Tuning a nanobody against a DUF4265 domain protein

How do you grip a surface that is both greasy and charged? The target, a DUF4265 domain-containing protein from Micromonosporaceae, presents tryptophans and isoleucines among acidic side chains, with a lysine right beside an aspartate. A binder must cover the nonpolar patches without stranding the charges around them.

Target: MHYVHVEAVRWIDEDWPGWVEVHLNEADGTVVSLIDKVPVFDDADRLAPGVEFPVGLEFPCDVLEWARDQVGNRLAVIRLHFSVEDENGRTIFTVGASTLTSRP

Starting nanobody: QVQLVESGGGSVQAGGSLRLSCAASGYTSIIDLMGWFRQAPGKEREGVAALDPGDGSTYYADSVKGRFTVSLDNAKNTVYLQMNSLKPEDTALYYCAARRLSSRLLGGYGILKYWGQGTQVTVSA

Predicted structure:
């Protein structure tokens, strides 16, 4: 199982179950905004009332393809789990491999 | 205009069951969360149970997990709350709720909140 590092950056609404804006950084420097309910992003109770942003999160994804940029840095084309989308409906992103972790 | 109409409230002895229904109509946009909140006298309104119509995910307050089940009948646009093993502490006015994420609010993104009128649930010892 692969996870991509993302950051919750602000509350959209604190009313139960909570809605947050989460940022994903693409390899080209694009900052992607993802907005959904807290339980979609937070399986470890890191987003509680009074938390200071940004809050680092590990979000599950599938690696569709490995690649390299022009200087040899490893990249991954990933698909986010749970049908999480950016504002344009995108679910597939290109990230630096260093933003990924694997768990057995 | 979204309209939410609850039914199924009533009085029951502790340990009993009730099923609440909420008929939803009038939506012209995708609803991002549907579910139930409750308010007991002298307390703040609290979330109880909800589901995401898009993927079927469900969410529960810790106090009701294992006893309450939220479900949706898409054909009837009706959300249900099955309440089992009821306790006097569950006595409250129960509100059907719907939520929509909108990018068209002043100040950017926000949550549009729709409420029903509430249905009373009373659980006697």

Residues are numbered sequentially along each chain, not by an antibody scheme. All structures and binding effects here come from computation rather than measurement. Every swap is in the nanobody, and each mutant is built on and compared with the baseline, the best design so far.

Mutant 1. What does G110A/I111N do in CDR3? Result: it scores far below the starting design. The binder's Ile111 lies against the target's Ile12, Asp13 and Trp19. Asn111 hydrogen-bonds to Asp13 but leaves both hydrophobic partners, while Ala110 loses glycine's faint touch on Ile12. The binder's Arg99 picks up Asp13 and Trp19, but its Leu101 comes off Ile35. Lost nonpolar contact probably outweighs the gains.

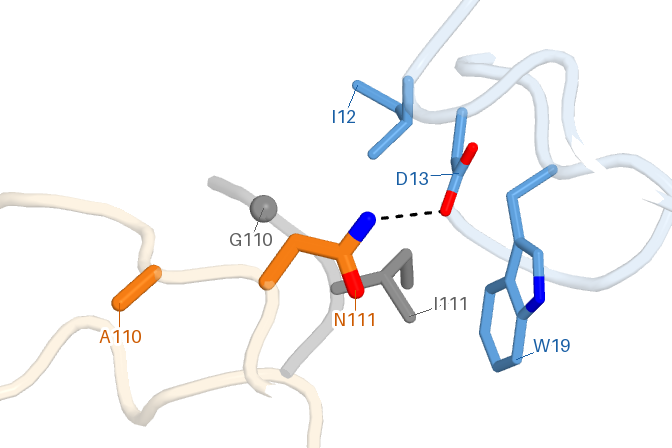
G110A/I111N near the target's Ile12, Asp13 and Trp19, with old side chains gray, new ones orange and target residues blue. Each close-up shows one of several predicted models, with close polar atoms joined by dashes; the description keeps to bonds found in a majority of the models.

Mutant 2. How does L33Q/Y59L/G110A/K113R fare? Result: it is much less likely to bind, by the model, which finds no reliable pose. In the baseline, the binder's Leu33 meets the target's Pro17 and Lys37, its Tyr59 covers Trp16, Lys37 and Pro39, and its Lys113 pairs with Asp13 and Asp15. Glutamine adds polarity and leucine removes a broad ring, but any of the swaps could be responsible.

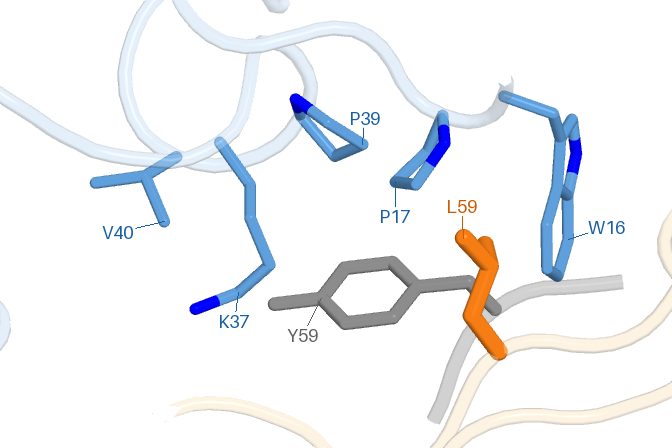
Y59L beside the target's Trp16, Lys37 and Pro39.

Mutant 3. What happens with D32R/Y109R? Result: the modelled interface improves. In CDR1, Arg32 keeps aspartate's contact with the target's Trp19 and its backbone hydrogen bond to Lys37, and adds a salt bridge to Asp36, despite Lys37's nearby positive charge. In CDR3, Arg109 gives up tyrosine's hydrogen bond to the target's Glu87, but rests against Ile35 and Glu87 and hydrogen-bonds to Ser33. Long, positive side chains plausibly suit this acidic surface. Both swaps enter the baseline.

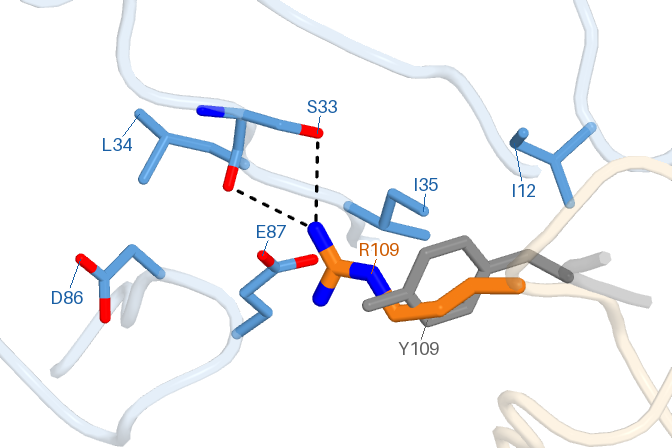
Y109R near the target's Ser33, Ile35 and Glu87.

Mutant 4. What about D52N/D55W in CDR2? Result: the pair is predicted to diminish binding sharply, and no dependable pose emerges. The binder's Asp52 sits near the target's like-charged Asp36, but also forms a salt bridge with Lys37, which neutral asparagine cannot supply. Tryptophan meanwhile adds bulk where Asp55 only grazes the target's Phe82. Either swap could matter.

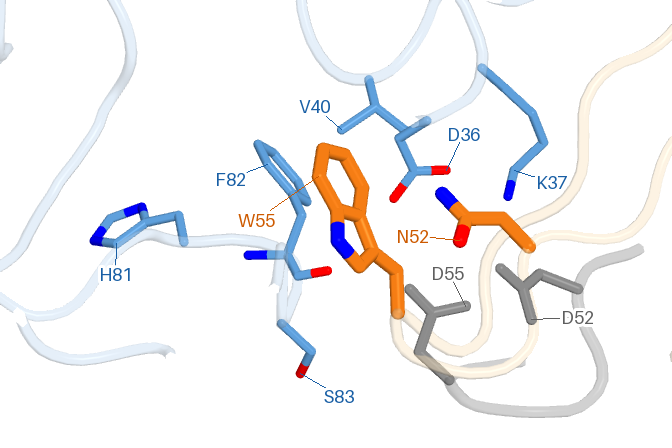
D52N/D55W laid onto the baseline's pose, near the target's Asp36, Lys37 and Phe82.

Mutant 5. Where does R32H/I111Y land? Result: it scores about level with the baseline, which stays. His32 keeps the target's Trp19 but loses the links to Asp36 and Lys37. Tyr111 preserves isoleucine's contacts with Ile12, Asp13 and Trp19 and adds a hydrogen bond to Asp13. The target's Asp15 also changes salt-bridge partner, from the binder's Arg99 to its Arg45. Gains and losses may simply cancel.

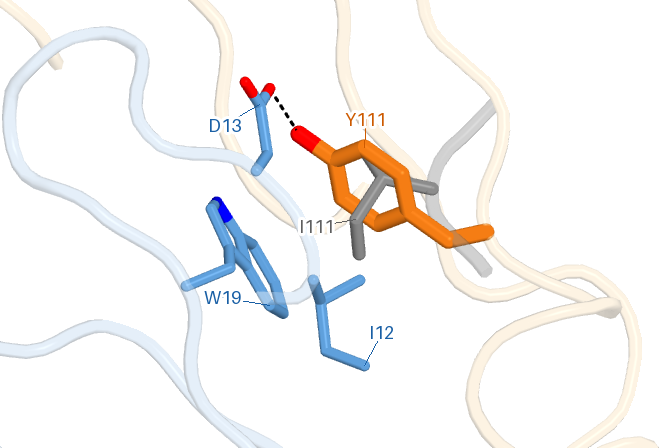
I111Y beside the target's Ile12, Asp13 and Trp19.

Mutant 6. What comes of R32I/D55E/Y59K/I111G? Result: it underperforms badly in silico and cannot be placed with confidence. Isoleucine cannot reproduce Arg32's salt bridge to the target's Asp36, lysine replaces the binder's ring over Trp16 and Pro39, and glycine offers no side chain to Ile12 and Trp19. Those likely losses leave the milder D55E impossible to judge.

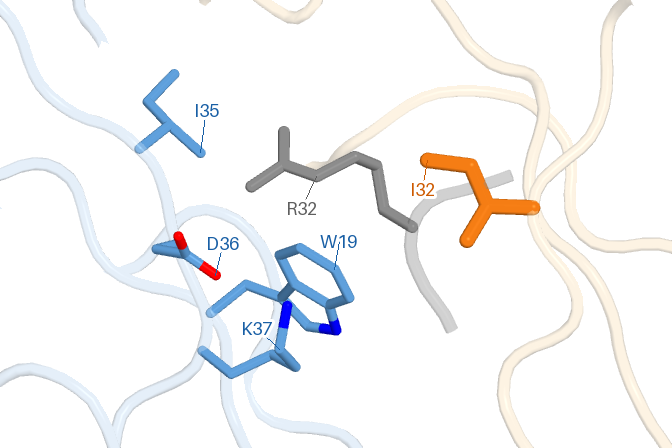
R32I laid onto the baseline's pose, near the target's Trp19, Asp36 and Lys37.

Mutant 7. Does D55T/G110E make a difference? Result: it is predicted to boost binding. Thr55 brushes the target's Phe82, as aspartate did, and now Ser83 too. Glu110, like glycine before it, only skims Ile12. Removing a negative charge from CDR2 might help near an acidic target, but these faint contacts do not explain the gain. Both swaps carry forward.

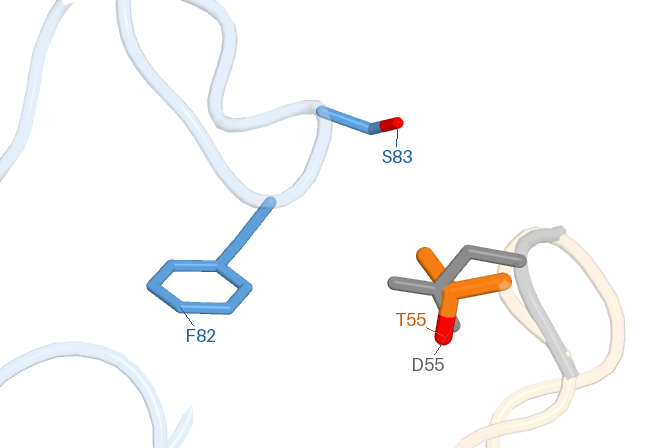
D55T next to the target's Phe82 and Ser83.

Mutant 8. How does the model treat R32Y/L33F/Y59K/E110R? Result: the mutant scores far below the baseline, with no trustworthy pose. Tyrosine removes the charge that pairs Arg32 with the target's Asp36, and phenylalanine may crowd Leu33's spot against Pro17 and Lys37. Lys59 would put a positive charge near the target's Lys37, while Arg110 reverses a charge at the rim. The effects cannot be separated.

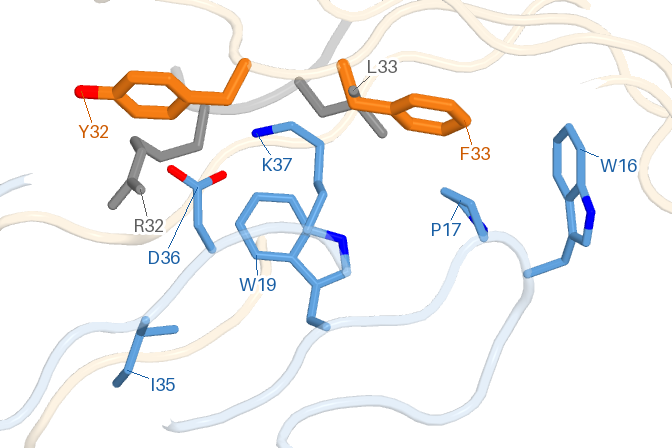
R32Y/L33F near the target's Pro17, Trp19, Asp36 and Lys37.

Mutant 9. What follows from Y59R/I111V? Result: binding becomes much less likely, by the model, and the pose is uncertain. The binder's Tyr59 offers a flat, neutral face to the target's Trp16, Lys37 and Pro39, whereas arginine could repel Lys37. Valine is a carbon shorter than Ile111 and may cover Ile12 and Trp19 less well.

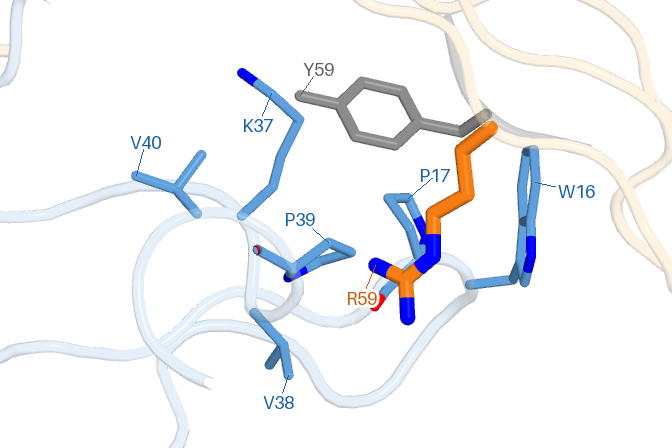
Y59R laid onto the baseline's pose, beside the target's Trp16, Lys37 and Pro39.

Mutant 10. What does R99Y/R109K/E110Y/K113R bring to CDR3? Result: the modelled interface deteriorates greatly. Tyr99 stays on the target's Trp19 but loses arginine's salt bridge to Asp15, and the binder's Arg32 drops its backbone hydrogen bond to Lys37. Yet Lys109 gains a salt bridge to the target's Glu87, Arg113 still pairs with Asp13 and Asp15, and Tyr110 remains peripheral. The contacts hardly account for so large a fall.

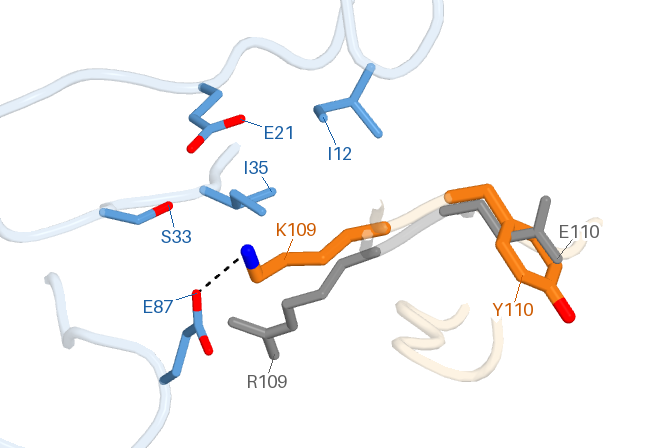
R109K/E110Y near the target's Ile12, Ile35 and Glu87.

Mutant 11. How about A50D/Y59H/L101M/I111F? Result: it falls far behind in silico, without a convincing pose. All the swaps alter nonpolar contacts: the binder's Ala50 and Tyr59 touch the target's Trp16, its Leu101 touches Ile35, and its Ile111 touches Ile12 and Trp19. Pressing aspartate against a tryptophan is probably costly, since the charge must shed water, though the reshaped side chains may contribute too.

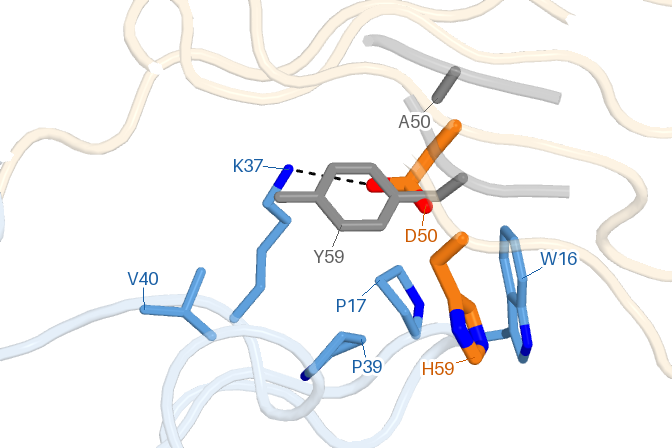
A50D/Y59H beside the target's Trp16, Lys37 and Pro39.

Mutant 12. What is the effect of D52E/R99Y? Result: it scores below the baseline. Glu52 keeps the salt bridge to the target's Lys37 but no longer nestles against it, and the binder's Arg32 loses its backbone hydrogen bond there. Tyr99 stays on Trp19 and hydrogen-bonds to the backbone of Trp16, leaving Asp15 to the binder's Arg45. A looser fit around Lys37 is one plausible cause.

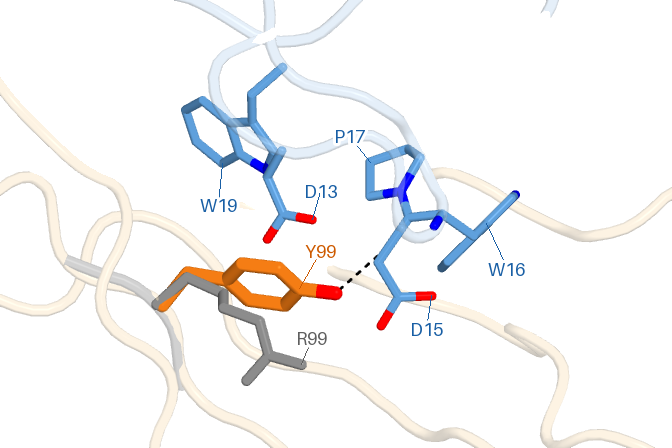
R99Y near the target's Asp15, Trp16 and Trp19.

Mutant 13. What do the aliphatic swaps L33I/L101V do? Result: they are predicted to diminish binding greatly. Ile33 retains the target's Pro17 and Lys37, Val101 retains Ile35, and both now also touch Trp19, so the contacts do not explain the drop. Both new side chains branch closer to the backbone than leucine does, which might strain the loops.

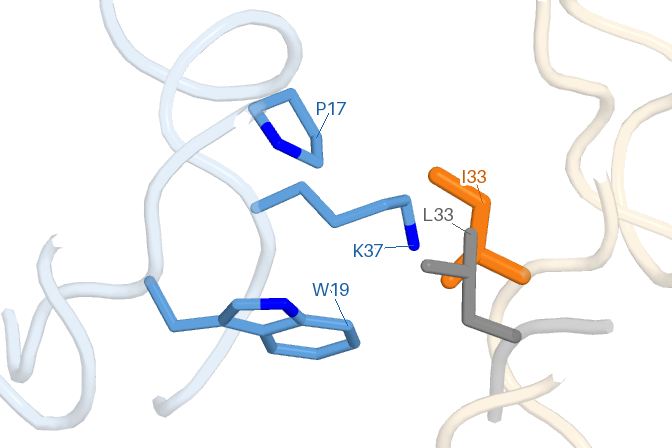
L33I among the target's Pro17, Trp19 and Lys37.

Mutant 14. Does R32N/L112V move things? Result: predicted binding is essentially unchanged, and the baseline stands. Asn32 keeps the contact with the target's Trp19 and the backbone hydrogen bond to Lys37. It gives up the Asp36 salt bridge and a hydrogen bond to Ile35's backbone, but also escapes Lys37's repulsion. Binder position 112 makes no lasting contact either way. Arginine's salt bridge therefore looks dispensable here.

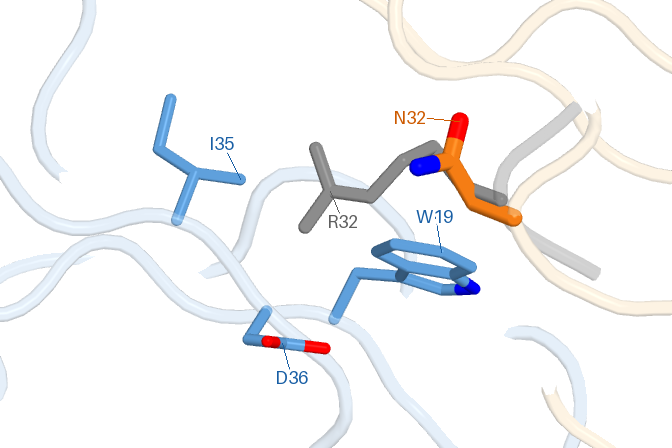
R32N near the target's Trp19, Ile35 and Asp36.

Mutant 15. Where does R32W/D52K/Y59T/L101V end up? Result: it scores far below the baseline, and the model settles on no pose. Lys52 would face the target's Lys37 with a like charge in place of a salt bridge. Trp32 adds bulk beside Trp19, while Thr59 and Val101 shrink the side chains covering Trp16 and Ile35. The charge reversal is a natural suspect, though not isolated.

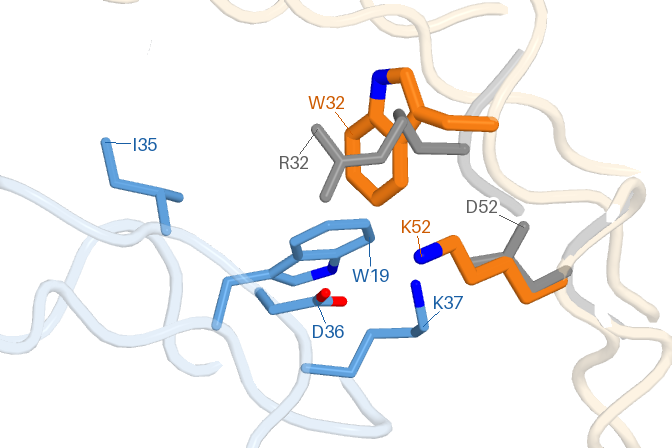
R32W/D52K laid onto the baseline's pose, near the target's Trp19, Asp36 and Lys37.

Mutant 16. How does L33H/Y59H/R109G/I111L compare? Result: the modelled interface deteriorates severely. His33 keeps leucine's partners and adds the target's Trp19, but the other swaps all shed contact. His59 loses Lys37, Leu111 loses Ile12, and Gly109 leaves Glu87 and only brushes Ile12 and Ile35. Thinner coverage across the site probably adds up.

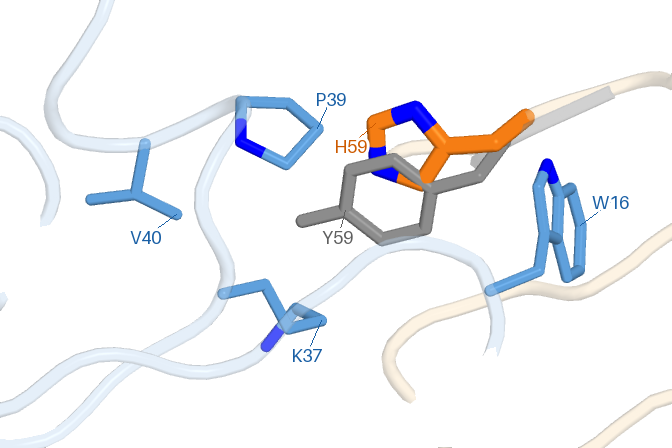
Y59H beside the target's Trp16, Lys37 and Pro39.

Mutant 17. What happens with T55R/R99E/S103R/L106S? Result: it outperforms the baseline in silico. Where threonine only grazed the target, Arg55 forms a salt bridge with Asp36, leans on Val40 and hydrogen-bonds to Phe82's backbone, albeit near Lys37's positive charge. Arg103 reaches the backbone of Glu87, where serine made no steady contact, and the binder's Arg109 regains its bonds to Ser33. Glu99 trades the Asp15 salt bridge for a hydrogen bond to Trp19, close to like-charged Asp13. Ser106, like leucine, has no stable partner. The new arginines' reach may drive the gain, and the whole set is kept.

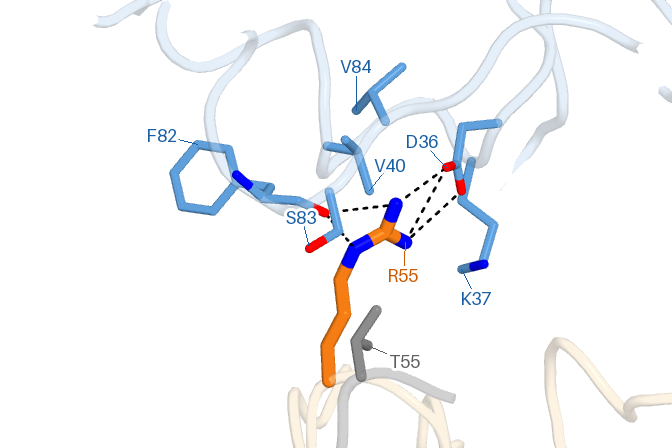
T55R near the target's Asp36, Lys37, Val40 and Phe82.

Mutant 18. What does A50F/R55L/R103H/I111L change? Result: it is less likely to bind, by the model. Leu55 touches the target's Phe82 but abandons Asp36 and Val40, His103 lets go of Glu87, and Leu111 again misses Ile12. Phe50 reaches Pro17 as well as Trp16, but the binder's Phe37 loses Trp16 and its Tyr59 loses Lys37, perhaps through crowding. The outcome is consistent with useful arginines at 55 and 103, without proving it.

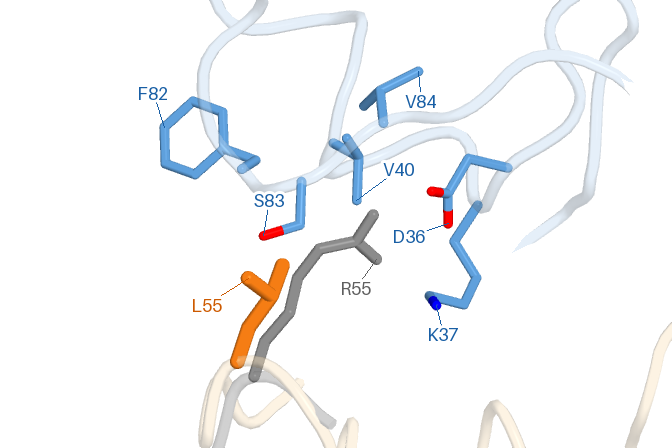
R55L near the target's Asp36, Val40 and Phe82.

Mutant 19. How does R32Y/L33M/L101F/I111Q perform? Result: it scores far below the baseline. Tyr32 loses the salt bridge to the target's Asp36, and Met33 loses Lys37. Gln111 hydrogen-bonds to Asp13 but leaves Ile12 and Trp19, much as asparagine did. Phe101 spreads onto those hydrophobic residues, yet the binder's Arg109 comes off Ser33 and Ile35. The larger ring apparently cannot offset these losses.

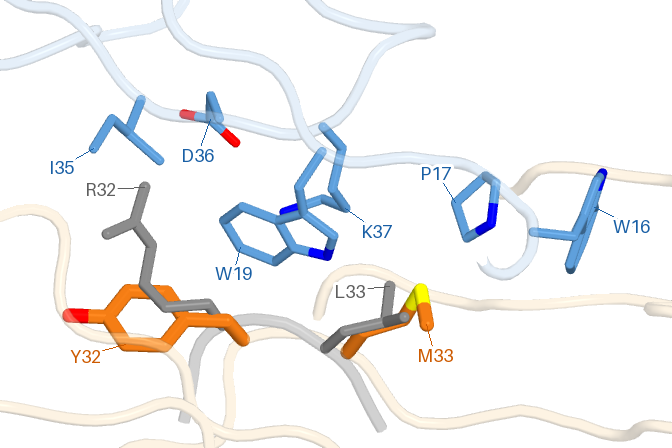
R32Y/L33M near the target's Pro17, Trp19, Asp36 and Lys37.

The best design overall is mutant 17, which carries D32R/D55R/R99E/S103R/L106S/Y109R/G110E relative to the start. It scores far above the starting nanobody, and its interface is modelled with confidence.

Final nanobody: QVQLVESGGGSVQAGGSLRLSCAASGYTSIIRLMGWFRQAPGKEREGVAALDPGRGSTYYADSVKGRFTVSLDNAKNTVYLQMNSLKPEDTALYYCAAERLSRRLSGGREILKYWGQGTQVTVSA

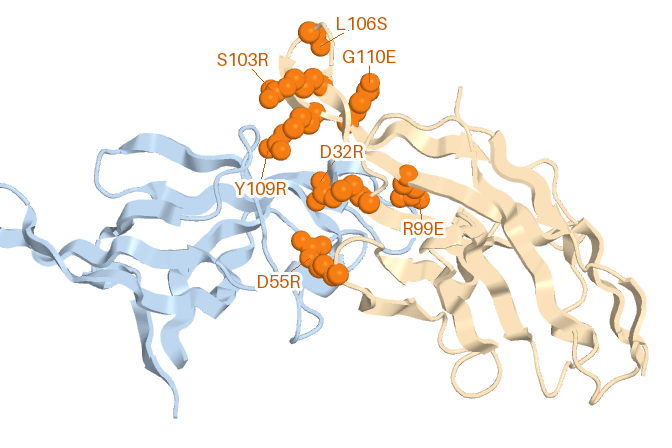
The final complex, with the target pale blue, the binder pale orange and side chains that differ from the start as orange spheres.

So what does this target want? The predictions favor keeping the binder's nonpolar core: Phe37, Ala50 and Tyr59 on the target's Trp16, Leu33 on Pro17 and Lys37, Leu101 on Ile35, and Ile111 on Ile12 and Trp19. Every mutant altering binder position 33, 59 or 101 scores far lower, although always with other swaps present. At 111, only tyrosine, which preserves isoleucine's contacts, appears in a mutant that holds level.

Around that core, the predictions favor a short acid at binder position 52 for the target's Lys37, and lysine at 113 for Asp13 and Asp15. They also favor long, positive hydrogen-bond donors, with Arg55 reaching Asp36, Arg103 reaching Glu87's backbone and Arg109 reaching Ser33. Arginine suits position 32 as well, though asparagine and histidine seem tolerated. Glu99, Ser106 and Glu110 arrive in improved designs, but their own value is unresolved.

The changes to avoid, by the model, are removing or reversing the charge at binder position 52, putting small polar or amide side chains at 111, and reshaping the nonpolar core, even with swaps that look conservative.